# Mutating a nanobody against a Campylobacterota deaminase-domain protein

The starting design is a 126-residue nanobody set against a CMP/dCMP-type deaminase domain-containing protein from Campylobacterota. All structures and binding effects described here are inferred by computation, not observed.

Target: MSDDDRAMMILEKAVFRAKKELEVNQNFRPFAMILHDDGKIKSIENRVEDIEESYELLRNSMEIRAREDSVDVIALVIDTLIPERFAKDVPTGIRLHLEEKSQENKQVSARYIYVPYELCKTTTSSDIFAKLYPPVPVGFPAEFIKKPKV

Starting nanobody: EVQLVESGGGLVQPGGSLRLSCAASGRTSSIDAMAWFRQAPGQEREFVAGIALRLGKRLYADSVRGRFTNSRDNSKNTLYLQMNSLRAEDTAVYYCAARGKTSFRNLFDREDYDYWGQGTLVTVSS

Predicted structure:
Amino acid sequence: MSDDDRAMMILEKAVFRAKKELEVNQNFRPFAMILHDDGKIKSIENRVEDIEESYELLRNSMEIRAREDSVDVIALVIDTLIPERFAKDVPTGIRLHLEEKSQENKQVSARYIYVPYELCKTTTSSDIFAKLYPPVPVGFPAEFIKKPKV
Amino acid sequence: EVQLVESGGGLVQPGGSLRLSCAASGRTSSIDAMAWFRQAPGQEREFVAGIALRLGKRLYADSVRGRFTNSRDNSKNTLYLQMNSLRAEDTAVYYCAARGKTSFRNLFDREDYDYWGQGTLVTVSS
Repeated sequence: MSDDDRAMMILEKAVFRAKKELEVNQNFRPFAMILHDDGKIKSIENRVEDIEESYELLRNSMEIRAREDSVDVIALVIDTLIPERFAKDVPTGIRLHLEEKSQENKQVSARYIYVPYELCKTTTSSDIFAKLYPPVPVGFPAEFIKKPKV
Repeated sequence: EVQLVESGGGLVQPGGSLRLSCAASGRTSSIDAMAWFRQAPGQEREFVAGIALRLGKRLYADSVRGRFTNSRDNSKNTLYLQMNSLRAEDTAVYYCAARGKTSFRNLFDREDYDYWGQGTLVTVSS
């Protein structure tokens, strides 16, 4: 499995989970996913009621877990307002904070991927769906999967 | 308690535009979503558009997406509905509704909304 295939697999799984939760509850709580070198993906979440505290707890957990040699890709996923400079017509999105072991030698080796969305109800079937818009990537230096300075 | 007062309804020709306003007063800190519903004669109230207040998430009925736009003035606790490209089937009484924080099932369902305005009539004449 190529590095791009690994990153795409975790991204697709995370977006699918977020999309389904949005369709059921019109909301989703912060969660993380870790792709291991054996190809298994583990989901991580907590039950902390406050959204900001829930996210910070996930970040702290990922700082520890991302140091394990078996971790190939991490994704932290939140429901958020898209920064105005990146938002076009749709101000809310799924944000994936993605870091890949394969990119650890680069100065810019992490990215946010914003997937803008609107929530819609069909008039005939009363089905609820999340309409996803083209993702907007933003690169920055890694926070979790990075080489120690020597 | 929360009180909701709609305004901005009226008569407009097909293809025209109207802007509805919903002013919220009272214990507005206790609500987490606001929405517009509409009711034509002989029909049930149907969801039109809404906003989840924490992030300003926009929700739309598919029949109005692209034509209607929600917006909110946080300083005035006012929800707006900009209605463009109006059609005869948009003729209805439009109601503003608000939901308390203890309601969390479905932002599209009228049964999850606790507070309602008296309505404002929109007529799109052919």

Numbering runs sequentially along each chain, not by an antibody scheme. The nanobody's CDR2 loop, including R54 to L59, lies across target I51, D79, T80, P91, Y117 and L119. Framework residues Y60 and D62 form backbone hydrogen bonds with the target strand carrying L119 and K121. From CDR3, L107 and F108 meet target Q26, with F108 also reaching that strand.

Each step mutates the incumbent, the best design so far, and is judged against it.

## Step 1: L55F/N106D

L55F/N106D seems to diminish predicted affinity sharply. In the incumbent, L55 rests against target D79 and T80, while CDR3's N106 grazes target Q26 and I128. The variant has no reliable pose, so either the larger ring or the new charge could be responsible.

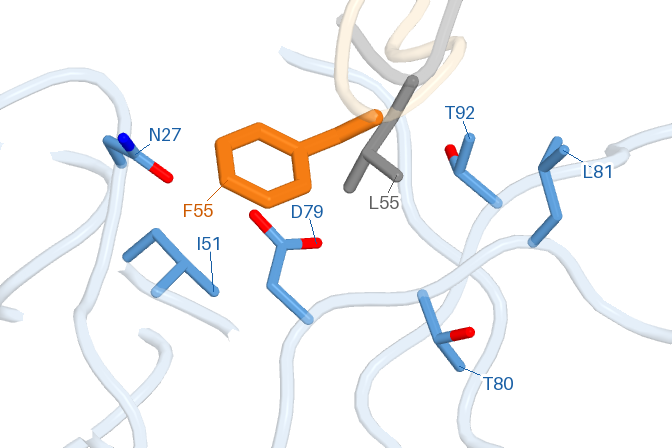
L55F near target D79, T80 and T92, with the old side chain gray, the new one orange and target residues blue. Only one of the repeated predictions is pictured each time, with dashes for its possible hydrogen bonds; the discussion ignores those that don't recur across predictions.

## Step 2: R54P/L107V

For R54P/L107V, computed affinity is far down. R54 normally leans on target I51, and L107 meets target Q26 through both packing and a backbone hydrogen bond. Proline restricts the backbone and valine shortens the side chain, but no dependable pose shows which matters. The starting design stays.

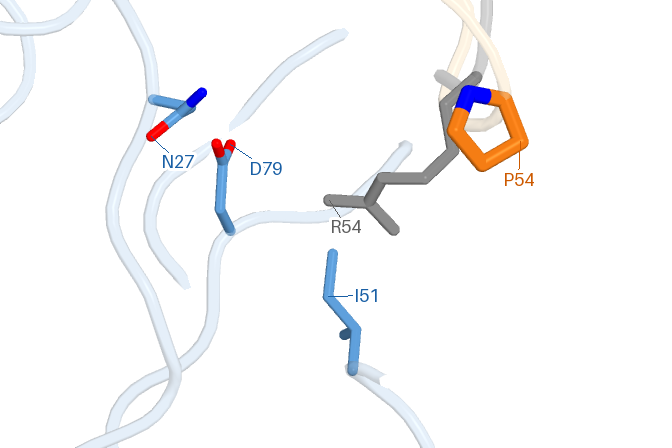
R54P beside target N27, I51 and D79.

## Step 3: F108I

The modelled interface after F108I is much less stable. The incumbent's ring nestles among target Q26, L119, C120, K121 and I128, and the isoleucine variant cannot be placed with confidence. This single mutation suggests that the site needs phenylalanine's shape as well as its hydrophobicity.

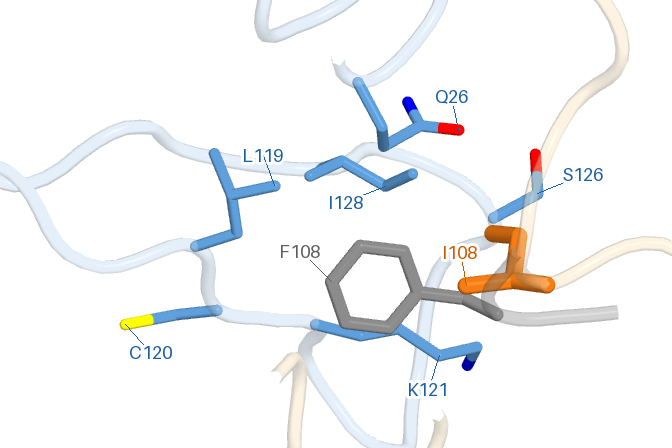
F108I among target Q26, L119, C120, K121 and I128.

## Step 4: R54I

In the R54I variant, the predicted interaction is greatly weakened. Isoleucine might seem a natural partner for target I51, yet no reliable pose emerges. Arginine's long, flexible chain may suit this spot, although its contact with I51 alone does not explain so large a loss.

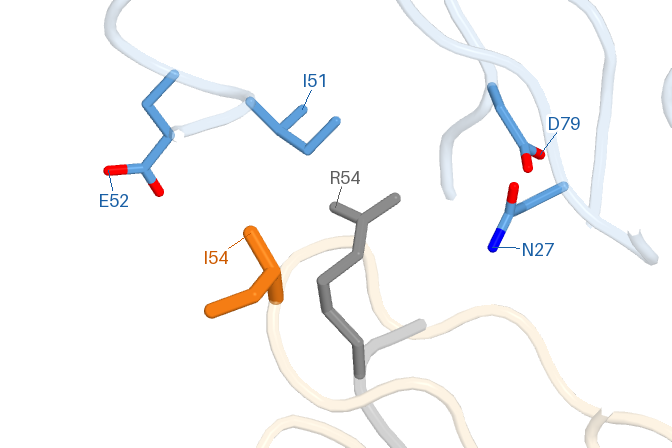
R54I beside target I51, E52 and D79.

## Step 5: R54N/K57Q

With R54N/K57Q, the expected hold is much looser. N54 no longer touches the target steadily. Q57 stays against target Y117, but trades lysine's salt bridge to target D79 for a hydrogen bond and loses the bond to target Q26's backbone. Either mutation could account for the decline, and neither is kept.

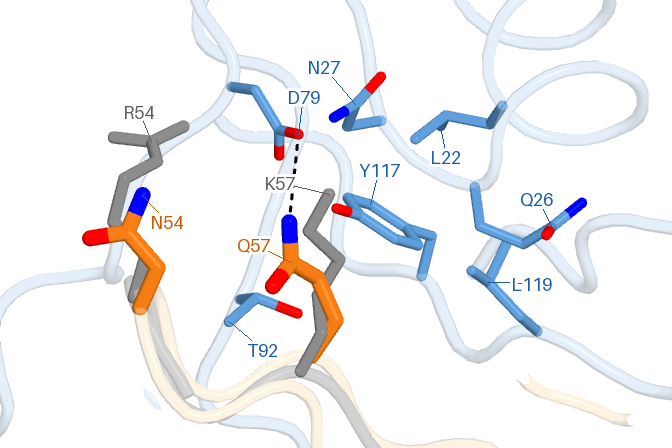
R54N/K57Q with target Q26, D79 and Y117.

## Step 6: G56S/R58F

The G56S/R58F form is predicted to grip more tightly and becomes the incumbent. Where glycine only brushed target T92, S56 bonds to it through its backbone and rests on target P91. F58 keeps arginine's contact with P91, adds target E118 and pairs its backbone with target L119.

Nearby, the nanobody's L55 gains a backbone bond to target T92, Y60 reaches target E118 and D62 reaches target F129. The loop appears better seated, though neither mutation can be credited alone.

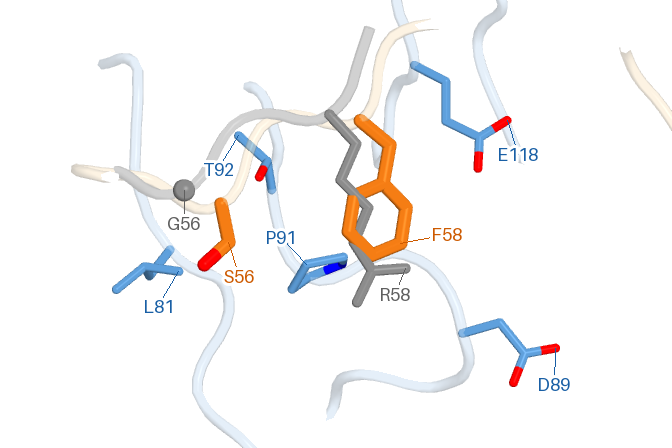
G56S/R58F near target P91, T92 and E118.

## Step 7: K57S/F58R

K57S/F58R seems to lower predicted affinity greatly, so the incumbent stands. S57 hydrogen-bonds to target Y117 but gives up lysine's contacts with target Q26, D79 and T92. R58 retains target P91 and the backbone pairing with L119, yet loses E118. Both positions shed contacts, leaving the cause unresolved.

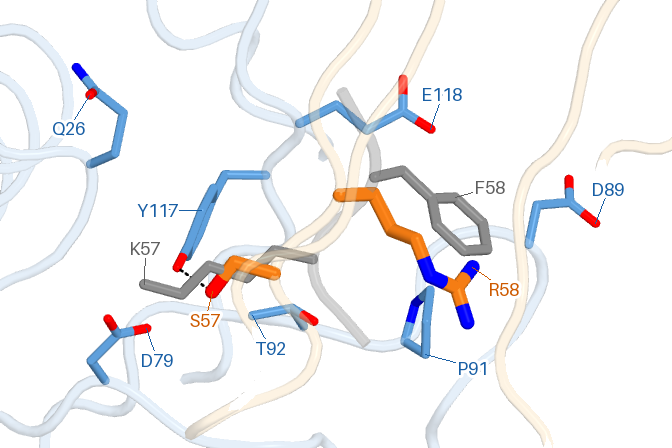
K57S/F58R with target Q26, D79, P91, Y117 and E118.

## Step 8: S56D/D109L

Computed affinity falls steeply with S56D/D109L, and the pose is uncertain. Aspartate brings charge to serine's place against target P91, which may be unfavorable. Leucine removes a CDR3 charge that only skims target K121. Their effects cannot be separated.

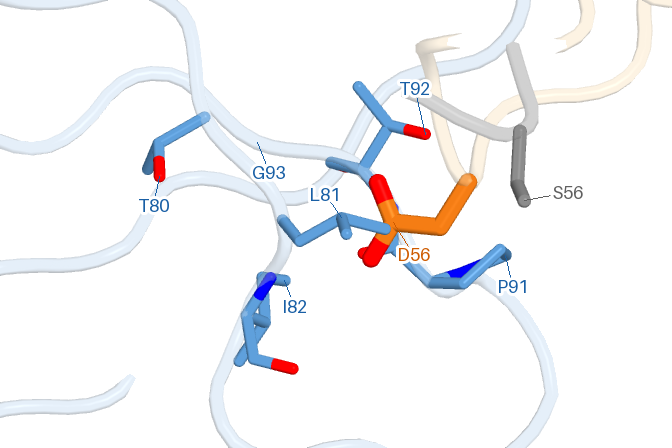
S56D, laid onto the earlier design's pose, near target P91 and T92.

## Step 9: K57T

After K57T, the modelled interface is more stable, and this variant becomes the incumbent. Lysine's salt bridge to target D79 and bond to target Q26 disappear. Threonine keeps touching target T92 and Y117, adds target L119 and bonds to T92 through its backbone. The nanobody's L55 also settles against T92.

Compact packing apparently outweighs the salt bridge here. Threonine's methyl group may supply a fit that serine lacked in step 7, though that variant carried another mutation.

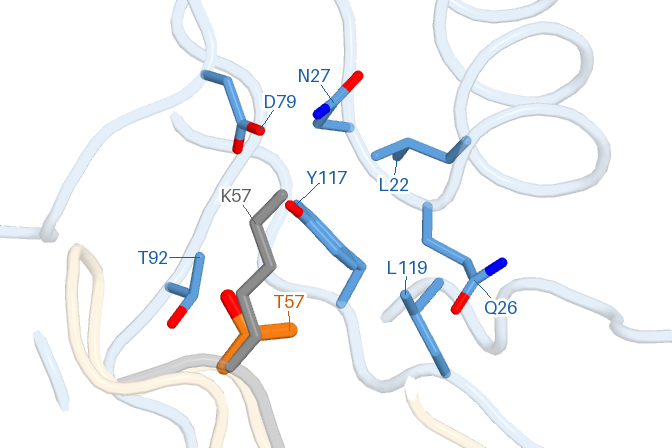
K57T among target Q26, D79, T92, Y117 and L119.

## Step 10: S56N/F108L

The predicted interaction is much weaker in the S56N/F108L variant, which has no trustworthy pose. Asparagine adds bulk beside target P91 and T92, while leucine removes the ring lying against target L119 and I128. The result agrees with step 3 without isolating position 108.

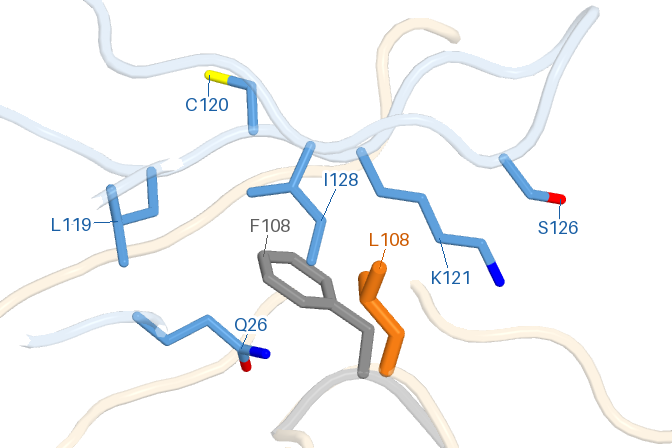
F108L, laid onto the earlier design's pose, near target Q26, L119 and I128.

## Step 11: L59N/L107V

L59N/L107V leaves the expected hold far looser. A polar amide replaces the leucine touching target L119, and valine shortens the side chain facing target Q26. Lost packing is plausible at either site, but the complex is too uncertain to confirm it.

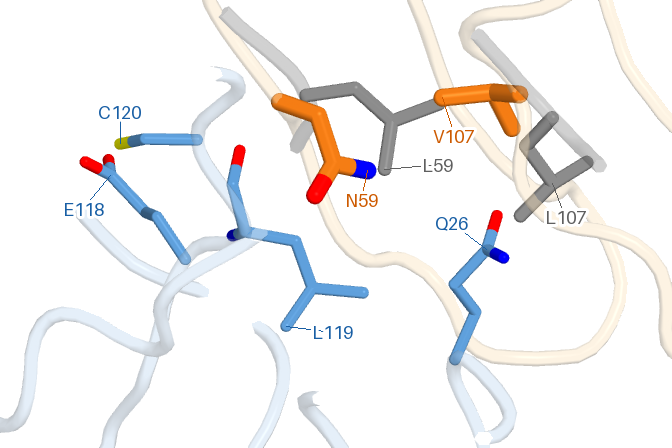
L59N/L107V, laid onto the earlier design's pose, near target Q26 and L119.

## Step 12: L55V/N106S

The L55V/N106S form is modelled as gripping much less tightly, with no dependable placement. Valine may be too short to span target D79, T80 and T92 as L55 does. N106 has only glancing contacts, but its replacement could also contribute. The step 9 design remains the incumbent.

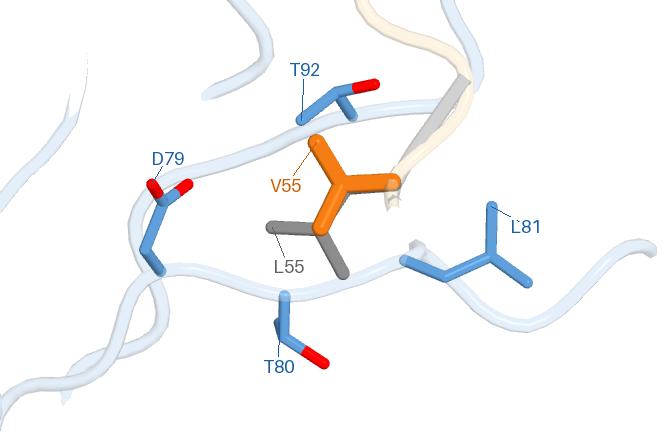
L55V, laid onto the earlier design's pose, beside target D79, T80 and T92.

## Step 13: F58R/L107Y

F58R/L107Y seems to enhance predicted affinity and is carried forward. The restored R58 keeps phenylalanine's contacts with target P91, E118 and L119, and adds a hydrogen bond to target D89's backbone. Y107 meets target Q26 much as leucine did. The nanobody's N106 now hydrogen-bonds to Q26, while L55 loses its packing against target T92.

The new polar bonds may explain the gain, but neither mutation is isolated. F58R also appeared in step 7, so its value there may have been masked by K57S.

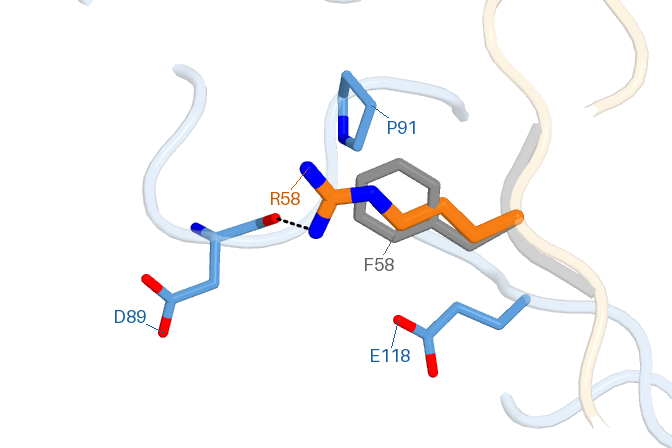
F58R beside target D89, P91 and E118.

## Step 14: L55F/F108L

For L55F/F108L, computed affinity drops heavily and no convincing pose appears. The pair adds a ring beside target D79 and T80 and removes one beside target L119 and I128. Both positions remain hydrophobic, so shape probably matters at one or both.

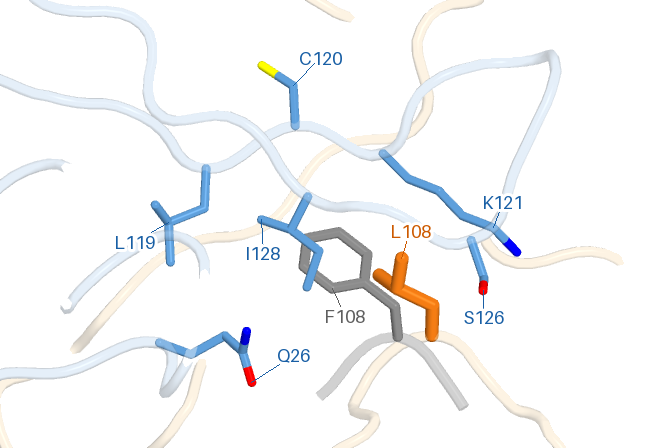
F108L near target Q26, L119, C120, K121 and I128.

## Step 15: S56G/F108Y

The modelled interface after S56G/F108Y is far less stable, and its arrangement is unclear. Glycine removes the side chain beside target P91, while tyrosine brings a hydroxyl to the site around target L119 and I128. The starting design accommodated G56, which casts some suspicion on tyrosine, though the loop has since changed.

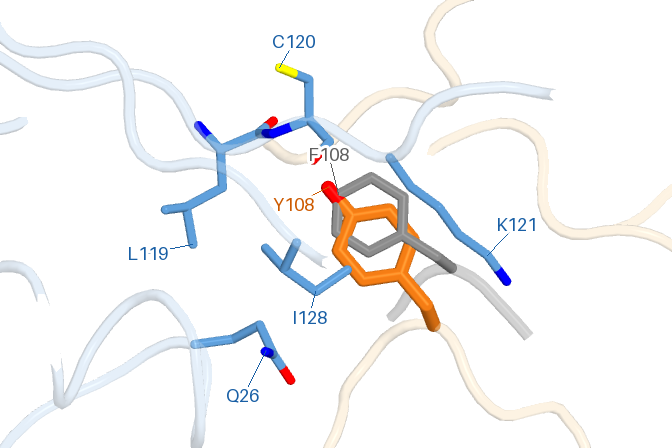
F108Y among target Q26, L119, C120, K121 and I128.

## Step 16: L59V/F104H

In the L59V/F104H variant, the predicted interaction is weakened, so the incumbent stays. V59 still touches target L119, and CDR3 position 104 has no lasting target contact before or after. Elsewhere, R58 gains a salt bridge to target E118, but F108 loses target Q26 and L119, and N106 loses its bond to Q26. Either mutation may have unsettled CDR3.

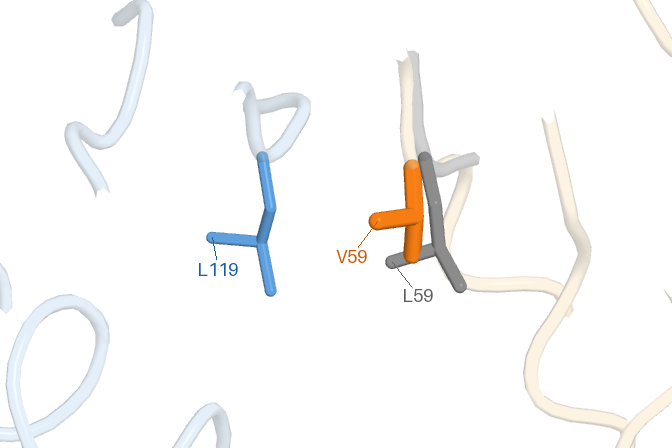
L59V beside target L119.

## What the target wants

The best design comes from step 13. It carries G56S/K57T/L107Y, with R58 restored, and is predicted to bind far better than the start through a confidently modelled interface.

Final nanobody: EVQLVESGGGLVQPGGSLRLSCAASGRTSSIDAMAWFRQAPGQEREFVAGIALRLSTRLYADSVRGRFTNSRDNSKNTLYLQMNSLRAEDTAVYYCAARGKTSFRNYFDREDYDYWGQGTLVTVSS

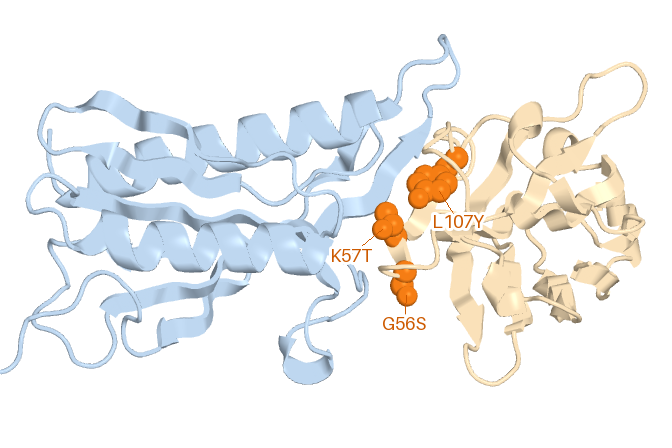
The final complex, with the target pale blue, the nanobody pale orange and side chains that differ from the start as orange spheres.

The predictions favor a closely seated CDR2, with leucine at 55, small serine at 56 and compact threonine at 57, all bonding to target T92 through their backbones. Binder R58, L59, Y60 and D62 follow the target strand from E118 to K121, held largely by backbone pairing. Position 58 accepts arginine or phenylalanine depending on its neighbors, and leucine remains the preferred residue at 59.

In CDR3, the predictions favor phenylalanine at 108, with N106 and Y107 engaging target Q26. They argue most directly against isoleucine at binder positions 54 and 108. R54 is worth keeping even though it is not among the final contacts. Paired mutations give weaker grounds for avoiding other replacements at 108, resizing L55, enlarging S56, or placing valine at 107.